The chemical problem at this site is how to cover exposed hydrocarbon while satisfying the charges around it. The target, subunit IIA of a bacterial PTS sugar transporter, offers leucines and a phenylalanine bordered by arginines, a lysine and several acids.

Target sequence: MRIADHISSKTIKIGLTGKTKDEILKEMVEVLSNSGNIKDPNRIYEAVVERERLCSTGFEHGVAIPHPRQGQPDIVENLTIAFGSSKNGVDFEALDEEPVYIFFMLAAPNDQEHLRALARLSRMLKKEEFREELNKAKTPDDVLKLISKREEELS

Starting binder: MSKKERRRKIKRELLKIYLKILELIDKNGDSPETKKKVLKYYKKFKRIAKQVPEMLELAESFKSYFQ

Predicted structure:
């Protein structure tokens, strides 16, 4: 499984417009739904909100990975990943109390793909240089190249 | 420290363990040796999460790893 195989220019939005946590979650579900893999965007939104209530996925360093708690077999056709960036940052209730600028949303049809994608994304985002490059990306193609490069580094 | 601040601090500790588990899964796969390491962190997570029981729900995502 490679993250690069489950994200495309259709699910990349540079310049998210949401100003609140909830607006960002809704906007990211829309971006994710551009894949054609989401049968019921409202149900994905509800699952993501439910997960965020336990503990913000805005952990540290201005990044967040909104996701359902588990695989969604009835509403997700294929593992799908979306990227969004916010120029000014959003109060995402991050655990370090800083704004979040970089968002990856994921949704998977089963628990195994869900866990493996979340694990890979989390590890990719630990590298400061990768986060900095994502913040500077100007086009969806820039993001795709950065993701592919970072994932090759982990191989 | 307020109850809210204490719960947030415990959630941060639980998240560090959660992220460590994810790192092990991605780095080392699912060998028996790796599963033993992940199990140790998983047990630590559950023990600490007794203080913030709603956080036990995060551990559900790891059950598929042990199957």
């Amino acid at each position: 499984m490679r993250i690069a195989d489950h994200i495309s220019s259709k699910t990349i939005k540079i310049g998210l417009t949401g100003k609140t946590k909830d607006e960002i979650l809704k906007e990211m579900v829309e971006v994710l739904s551009n894949s054609g893999n989401i049968k019921d965007p409202n149900r994905i939104y509800e699952a993501v909100v439910e997960r965020e209530r336990l503990c913000s996925t805005g952990f540290e360093h201005g990044v967040a990975i909104p996701h359902p708690r588990q695989g969604q077999p009835d509403i997700v056709e294929n593992l799908t990943i979306a990227f969004g960036s916010s120029k000014n940052g959003v109060d995402f209730e991050a655990l370090d109390e800083e704004p979040v600028y970089i968002f990856f949303m994921l949704a998977a049809p089963n628990d195994q793909e869900h866990l493996r994608a979340l694990a890979r994304l989390s590890r990719m985002l630990k590298k400061e240089e990768f986060r900095e490059e994502l913040n500077k990306a100007k086009t969806p193609d820039d993001v795709l190249k950065l993701i592919s490069k970072r994932e090759e580094e982990l191989s | 420290m307020s109850k809210k601040e204490r719960r947030r601090k415990i959630k941060r500790e639980l998240l560090k363990i959660y992220l460590k588990i994810l790192e092990l899964i991605d780095k080392n796969g699912d060998s028996p040796e790796t599963k033993k390491k992940v199990l140790k962190y998983y047990k630590k997570f559950k023990r600490i999460a007794k203080q913030v029981p709603e956080m036990l729900e995060l551990a559900e995502s790891f059950k598929s790893y042990f199957q």

The structures and outcomes here are all computed predictions, with no measured affinities behind them.

The binder engages the target through helices 1 and 3. Each variant is compared with the best design so far, the parent sequence. Mutated residues are always the binder's, and the partners they touch are the target's.

The first variant combines L15V, L22I, E23D and L58N. Leu15 rests on Phe59 and Leu95, Leu22 on Leu118 and Ala119, and Leu58 on Arg51 and Leu54, while Glu23 pairs with Lys126. Predicted affinity decreases sharply. Ile22 adds Leu115 and Asp23 switches to Arg123, but Val15 loses Leu95 and Asn58 leaves Leu54, hydrogen bonding to Arg51. Reduced hydrophobic cover may be responsible.

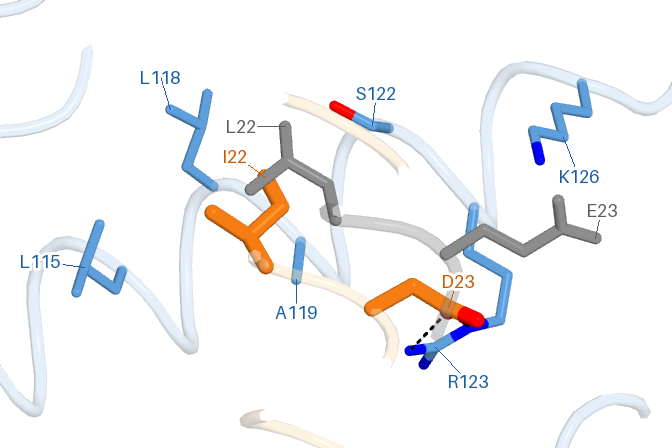
L22I and E23D near Leu118, Ala119, Arg123 and Lys126, with old side chains gray, new ones orange and target residues blue. In every panel, a dashed line is a polar contact in that particular model; the discussion ignores those that don't recur across predictions.

E60F replaces a helix 3 glutamate with no steady partner. The mutation is predicted to stabilize the complex, and the variant becomes the parent sequence. Phe60 lies against Arg69, and an aromatic face is a plausible match for arginine's flat, charged guanidinium group.

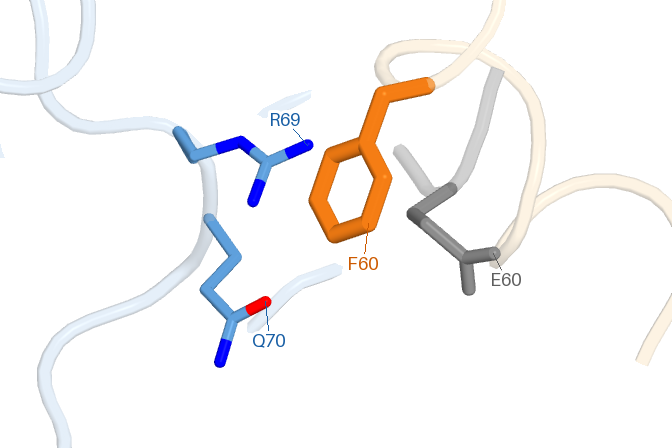
E60F beside the target's Arg69 and Gln70.

E23D, now alone, shortens the acid paired with Lys126. Predicted affinity decreases. Asp23 bridges to Arg123 as well as Lys126, so the contacts do not explain the loss; aspartate's poorer helix propensity might.

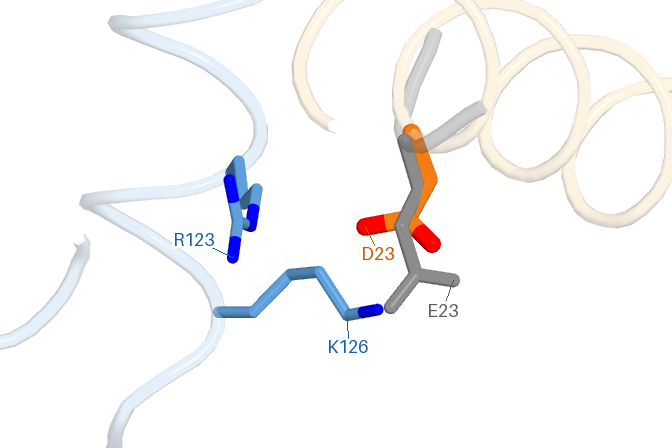
E23D with the target's Arg123 and Lys126.

E57D shortens a glutamate that lies along Arg51, Leu54 and Cys55 and forms salt bridges with Arg51 and Arg69. The complex is predicted to be strongly destabilized. Asp57 keeps Leu54 and Arg69 but loses Arg51 and Cys55, suggesting that glutamate's extra methylene is needed to span this patch.

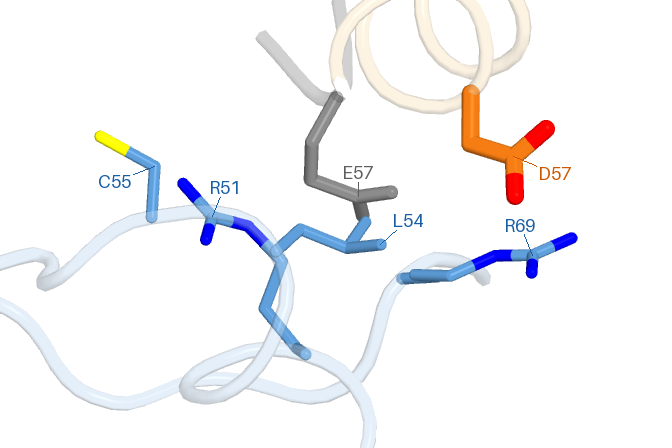
E57D among the target's Arg51, Leu54, Cys55 and Arg69.

F60V exchanges the ring on Arg69 for a small branched side chain. A large decrease in predicted affinity follows. Val60 misses Arg69 and only grazes Gln70, so hydrophobicity without reach appears insufficient.

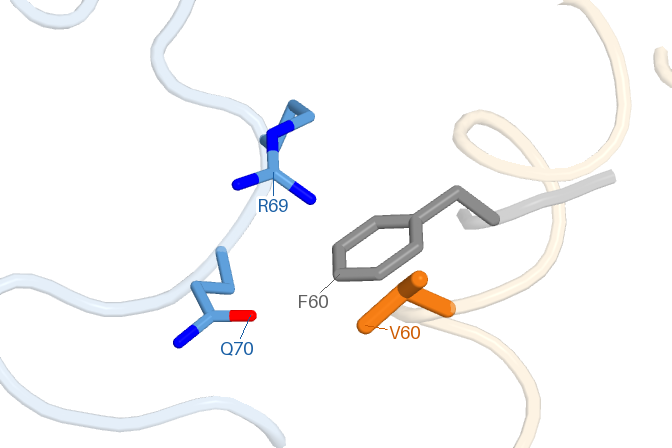
F60V near the target's Arg69 and Gln70.

D26L, E54Q, E57D and L58I come together. Asp26 sits against Ala119 and pairs with Arg120 and Arg123, Glu54 brushes Leu54 and Cys55, Glu57 links Arg51 and Arg69, and Leu58 now covers Cys55 and Phe59. Predicted affinity decreases steeply. The binder shifts, Ile58 moves to Arg51 and Leu54, and neither Leu26 nor Asp57 makes a salt bridge, which probably accounts for much of the loss.

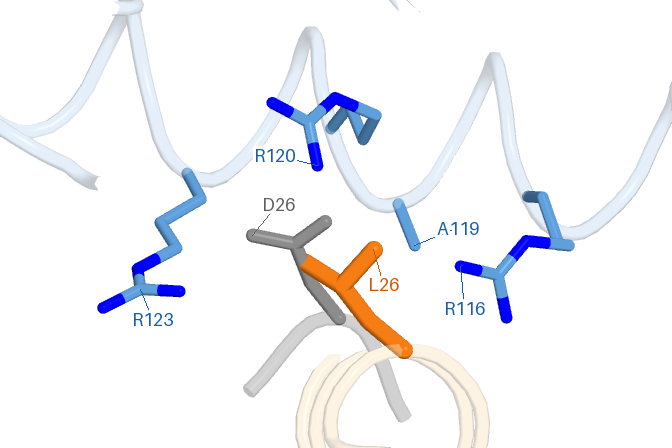
D26L facing the target's Ala119, Arg120 and Arg123.

The next variant carries L22V, K27E, E54W and S64H. Leu22 touches Ala119, Lys27 sits near the like-charged Arg123, Glu54 skims Leu54 and Cys55, and Ser64 meets Asp111. The set is predicted to destabilize the complex substantially. Glu27 gains a salt bridge to Arg123, Val22 adds Ser122, and Trp54 and His64 keep the old partners. These contacts leave the result unexplained, although the binder's Ile25 does lose Ala119.

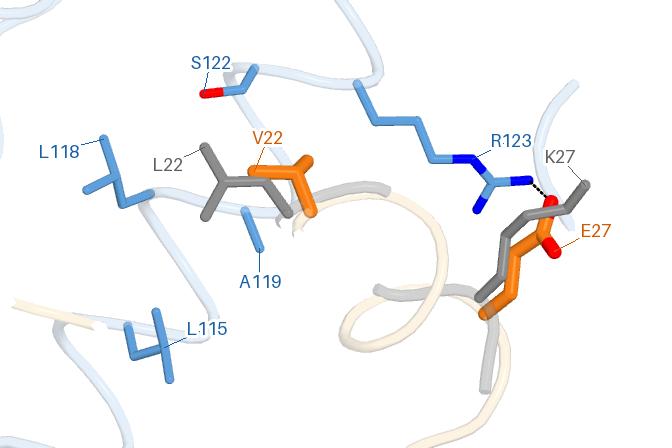
L22V and K27E near the target's Ala119, Ser122 and Arg123.

D26A removes the carboxylate that pairs with Arg120 and Arg123. Predicted affinity decreases greatly. Ala26 still touches Ala119 and Arg123, and its backbone hydrogen bonds to the latter, but the salt bridges are gone. With no other mutation present, this argues that the charge matters.

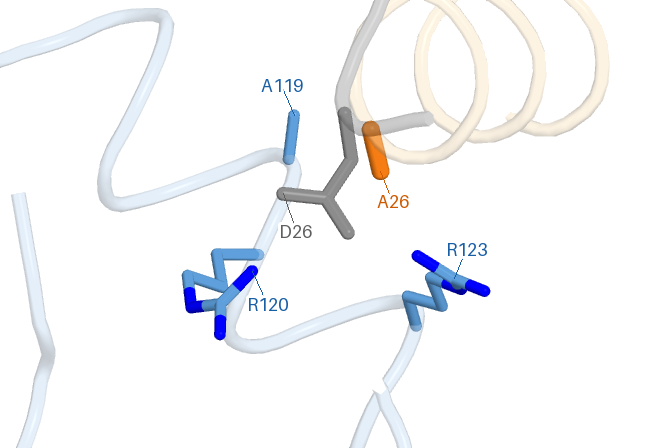
D26A with the target's Ala119, Arg120 and Arg123.

L22F, E23Y, I25V and F60I alter the residues meeting Ala119 (Leu22 and Ile25), Lys126 (Glu23) and Arg69 (Phe60). The prediction is a much less stable complex. Phe22 spreads across Leu115, Leu118 and Ala119, but Val25 loses Ala119, Tyr23 turns to Arg123, and Ile60 leaves Arg69 for Gln70. The resemblance to F60V makes the missing ring a suspect.

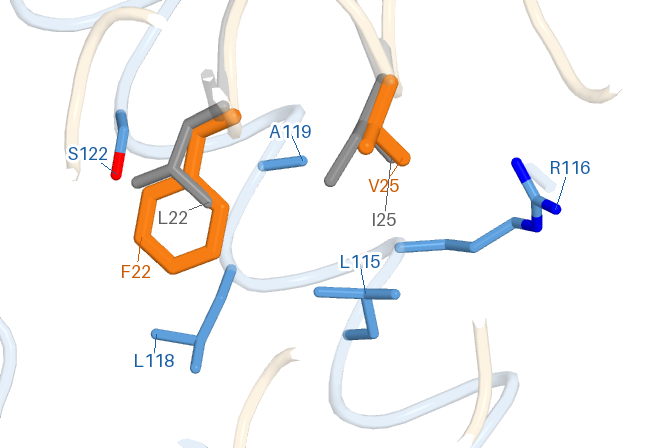
L22F and I25V near the target's Leu115, Leu118 and Ala119.

Next come K16R, Y18F, L19F and V52I. Tyr18 contacts Phe59, Leu19 only brushes the target's Glu60 and Ser122, and Lys16 and the loop residue Val52 have no steady partners. Predicted affinity increases, and all four mutations join Phe60 in the parent sequence. Phe18 stays on Phe59, while Phe19 settles against Phe59, Glu60 and Ser122; Arg16 and Ile52 remain unengaged. A better-filled aromatic cluster is the likely reason, though no mutation is tested alone.

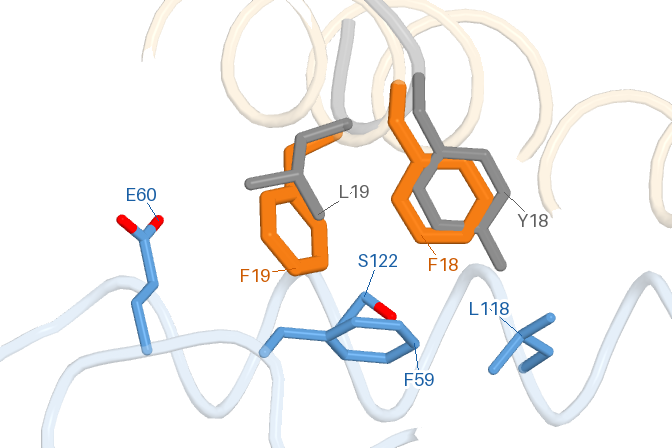
L19F and Y18F around the target's Phe59, Glu60 and Ser122.

E23G deletes the side chain that pairs with Lys126. Predicted affinity is essentially unchanged, and the parent sequence is retained. Gly23 merely grazes Arg123, so that salt bridge seems dispensable. Glycine also favors helices poorly, which weakens the helix explanation for E23D.

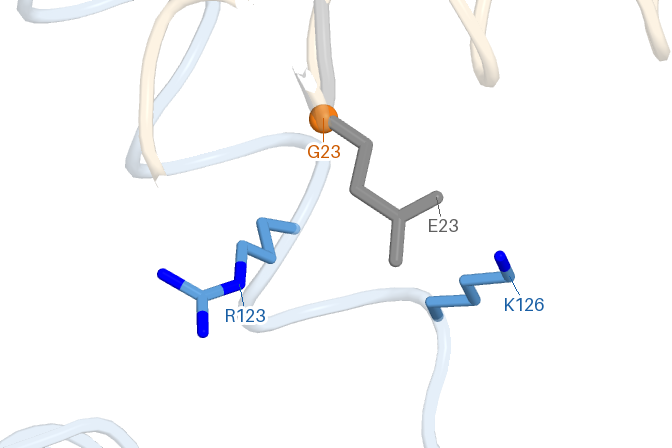
E23G near the target's Arg123 and Lys126.

L22W, E23W, M55Y and S61L all add bulk. Leu22 now touches Leu118, Ala119 and Ser122, and Glu23 pairs with Lys126; Met55 lightly contacts Cys55 and Leu95, as Ser61 does Leu115 and Leu118. The complex is predicted to be markedly destabilized. Each new side chain gains contact, with Trp22 reaching Phe59 and Trp23 hydrogen bonding to Ser122. However, the binder's Leu15 loses Phe59 and its Arg8 loses Glu97, so the bulk may disturb the fit elsewhere.

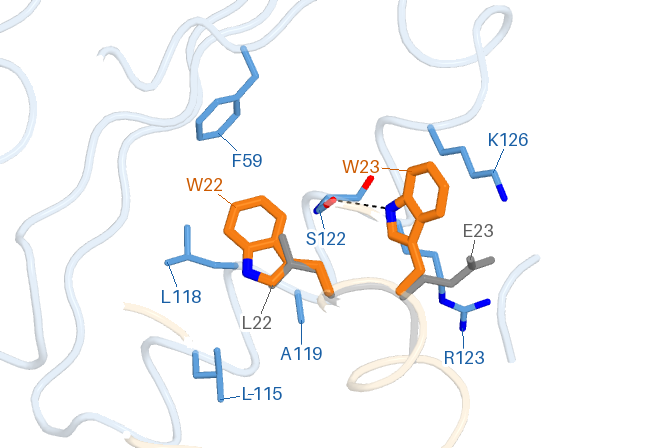
L22W and E23W near the target's Phe59, Leu118, Ser122 and Lys126.

Another variant joins L15R, I25M, E57L and F60L. Leu15 covers Phe59, Leu95 and the target's Glu60, Ile25 covers Leu115 and Ala119, Glu57 bridges Arg51 and Arg69, and Phe60 lies on Arg69. Predicted affinity decreases heavily. The binder repositions, Arg15 leaves Phe59, Met25 loses Ala119, Leu57 cannot form salt bridges, and Leu60 hardly reaches Arg69. Putting charge in a nonpolar patch while removing it beside the arginines probably hurts in both places.

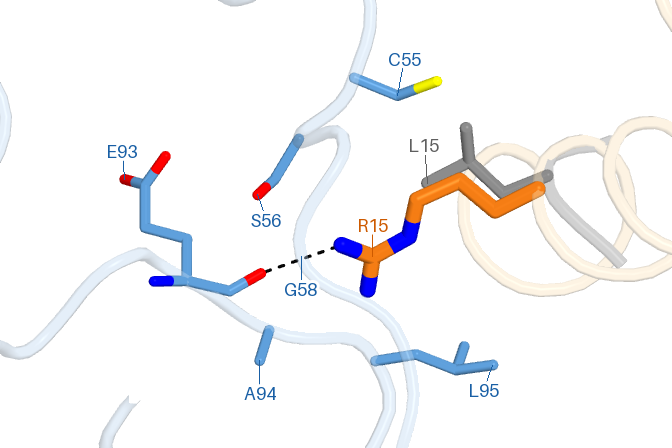
L15R near the target's Cys55 and Leu95, with the old binder laid onto the new pose.

F19Y, D26E, K27F and E57D change the ring against Phe59, Glu60 and Ser122, the acid at Arg120 and Arg123, the lysine beside Arg123, and the acid at Arg51 and Arg69. Together they are predicted to destabilize the complex severely. Tyr19 loses the target's Glu60, Glu26 preserves its salt bridges, Phe27 rests on Arg123, and Asp57 retains only Leu54. Given its effect alone, E57D could be enough to explain this.

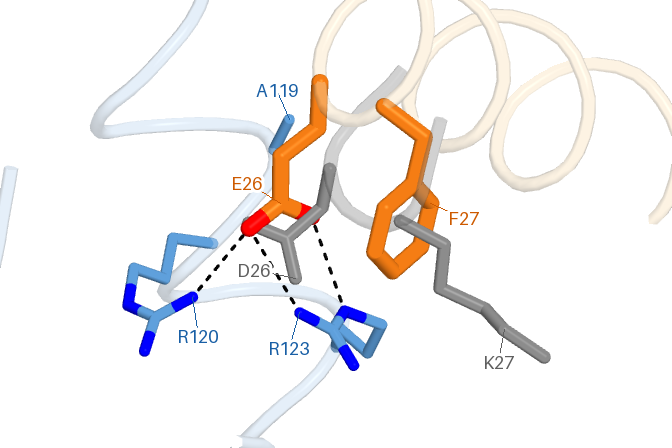
D26E and K27F beside the target's Ala119, Arg120 and Arg123.

R16K, F19L, T34A and F60E replace the rings on Phe59 and Arg69, along with Arg16 and helix 2's Thr34, which lack steady partners. Predicted affinity decreases. Leu19 keeps only Phe59, the binder's Phe18 slips off that residue, and positions 16, 34 and 60 make no lasting contact. The lost aromatic packing is the likeliest cause.

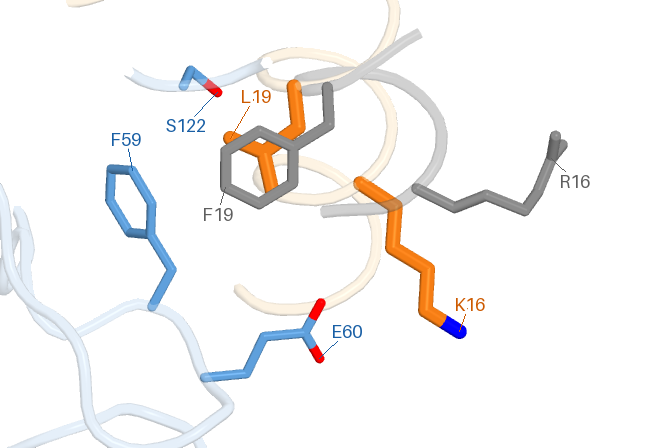
F19L and R16K near the target's Phe59, Glu60 and Ser122.

F19L, L24I, T34A and F60E replace the same rings and Thr34, this time with Leu24, which also has no steady partner. This too is predicted to destabilize the complex. In a shifted pose, Leu19 again holds only Phe59, and the binder's Glu60 pairs with Arg69 while its Glu57 loses Arg51. The new salt bridge apparently cannot make up for these losses.

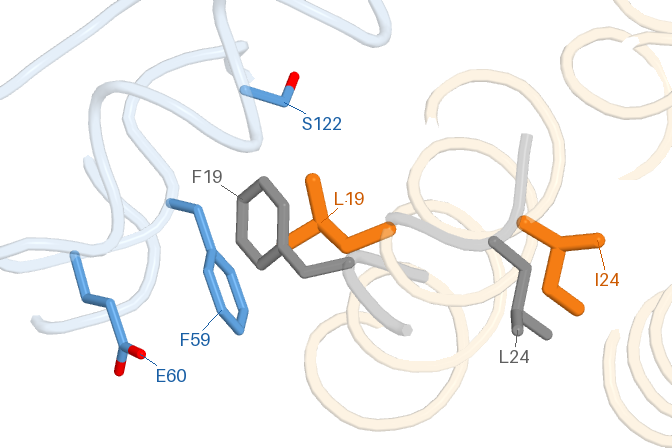
F19L and L24I, shown with the target's Phe59, Glu60 and Ser122.

L22I, K27L, L58F and F62L follow. Leu22 spans Leu118, Ala119 and Ser122, Lys27 adjoins Arg123, Leu58 covers Cys55 and Phe59, and Phe62 meets Leu115. Predicted affinity decreases considerably. Leu27 stays by Arg123 and Phe58 adds Leu95, but Ile22 keeps only Ala119 and Leu62 scarcely touches Leu115. Thinner cover of that target helix may outweigh the gain.

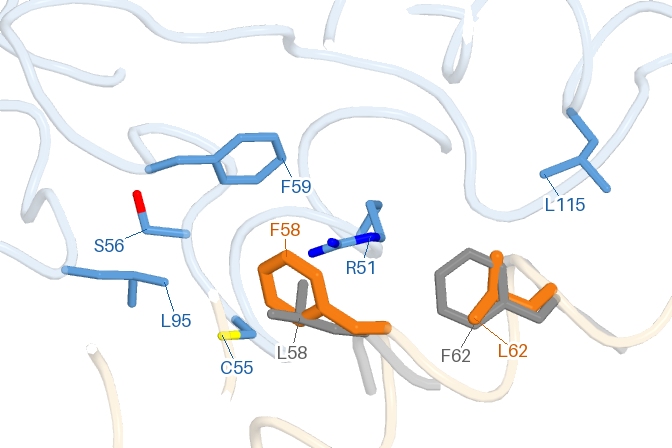
L58F and F62L near the target's Cys55, Phe59, Leu95 and Leu115.

K9A, L24I, K27R and S61P involve the unengaged Lys9 and Leu24, Lys27 beside Arg123, and Ser61, which skims Leu115 and Leu118. Predicted affinity holds about level, and the parent sequence stays. Arg27 keeps the like-charge contact and Pro61 only brushes His114, Leu115 and Leu118. These positions seem peripheral, although proline is usually a risk within a helix.

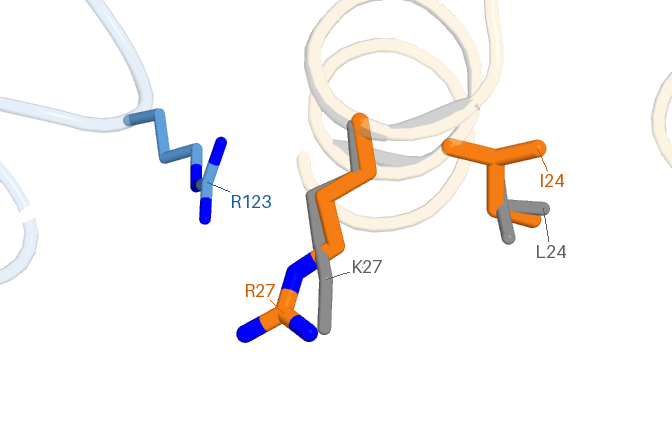
K27R and L24I, shown with the target's Arg123.

R8G, D26E, E54S and Y65L affect Arg8's salt bridge to Glu97, Asp26's pairing with Arg120 and Arg123, Glu54's light touch on Leu54 and Cys55, and Tyr65's contact with Leu115. A decrease in affinity is predicted. Glu26 keeps its salt bridges, Ser54 rests on Leu54 and Leu65 stays on Leu115, but Gly8 has no partner. Losing the link to Glu97 may contribute, as may the binder's Ile25 leaving Ala119.

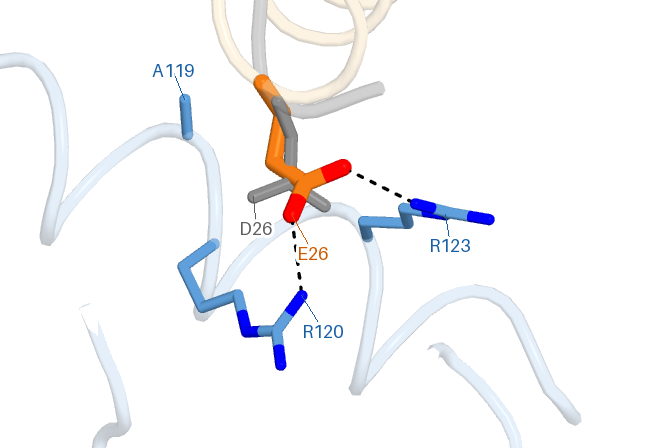
D26E facing the target's Ala119, Arg120 and Arg123.

The best design overall carries K16R, Y18F, L19F, V52I and E60F. Its interface is modelled with confidence, and its predicted affinity is far higher than that of the starting binder.

Final binder: MSKKERRRKIKRELLRIFFKILELIDKNGDSPETKKKVLKYYKKFKRIAKQIPEMLELAFSFKSYFQ

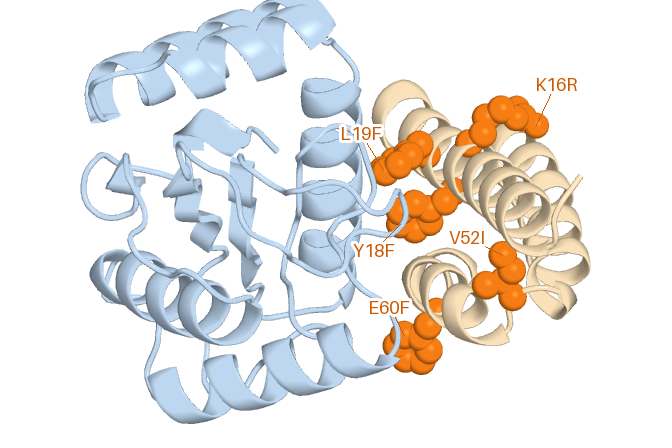
The whole final complex, with the target pale blue, the binder pale orange and side chains that differ from the start as orange spheres.

For this target, the predictions favor a hydrophobic center flanked by well-placed acids. Single mutations give the firmest guidance: the binder wants an acid at position 26 for the target's Arg120 and Arg123, glutamate's full length at 57 for Arg51 and Arg69, and an aromatic ring at 60 against Arg69.

Combined mutations support, less directly, the binder's Leu15, Phe18, Phe19 and Leu58 around the target's Phe59, and its Leu22, Ile25 and Phe62 along the helix bearing Leu115, Leu118 and Ala119. The binder's Arg8 may help by holding the target's Glu97, whereas Glu23's salt bridge appears optional.

The predictions disfavor neutralizing position 26, placing aspartate at 23 or 57, and using a small branched side chain at 60. They also caution against adding charge to the hydrophobic center or enlarging several side chains at once, since extra contacts often accompany lower predicted affinity here.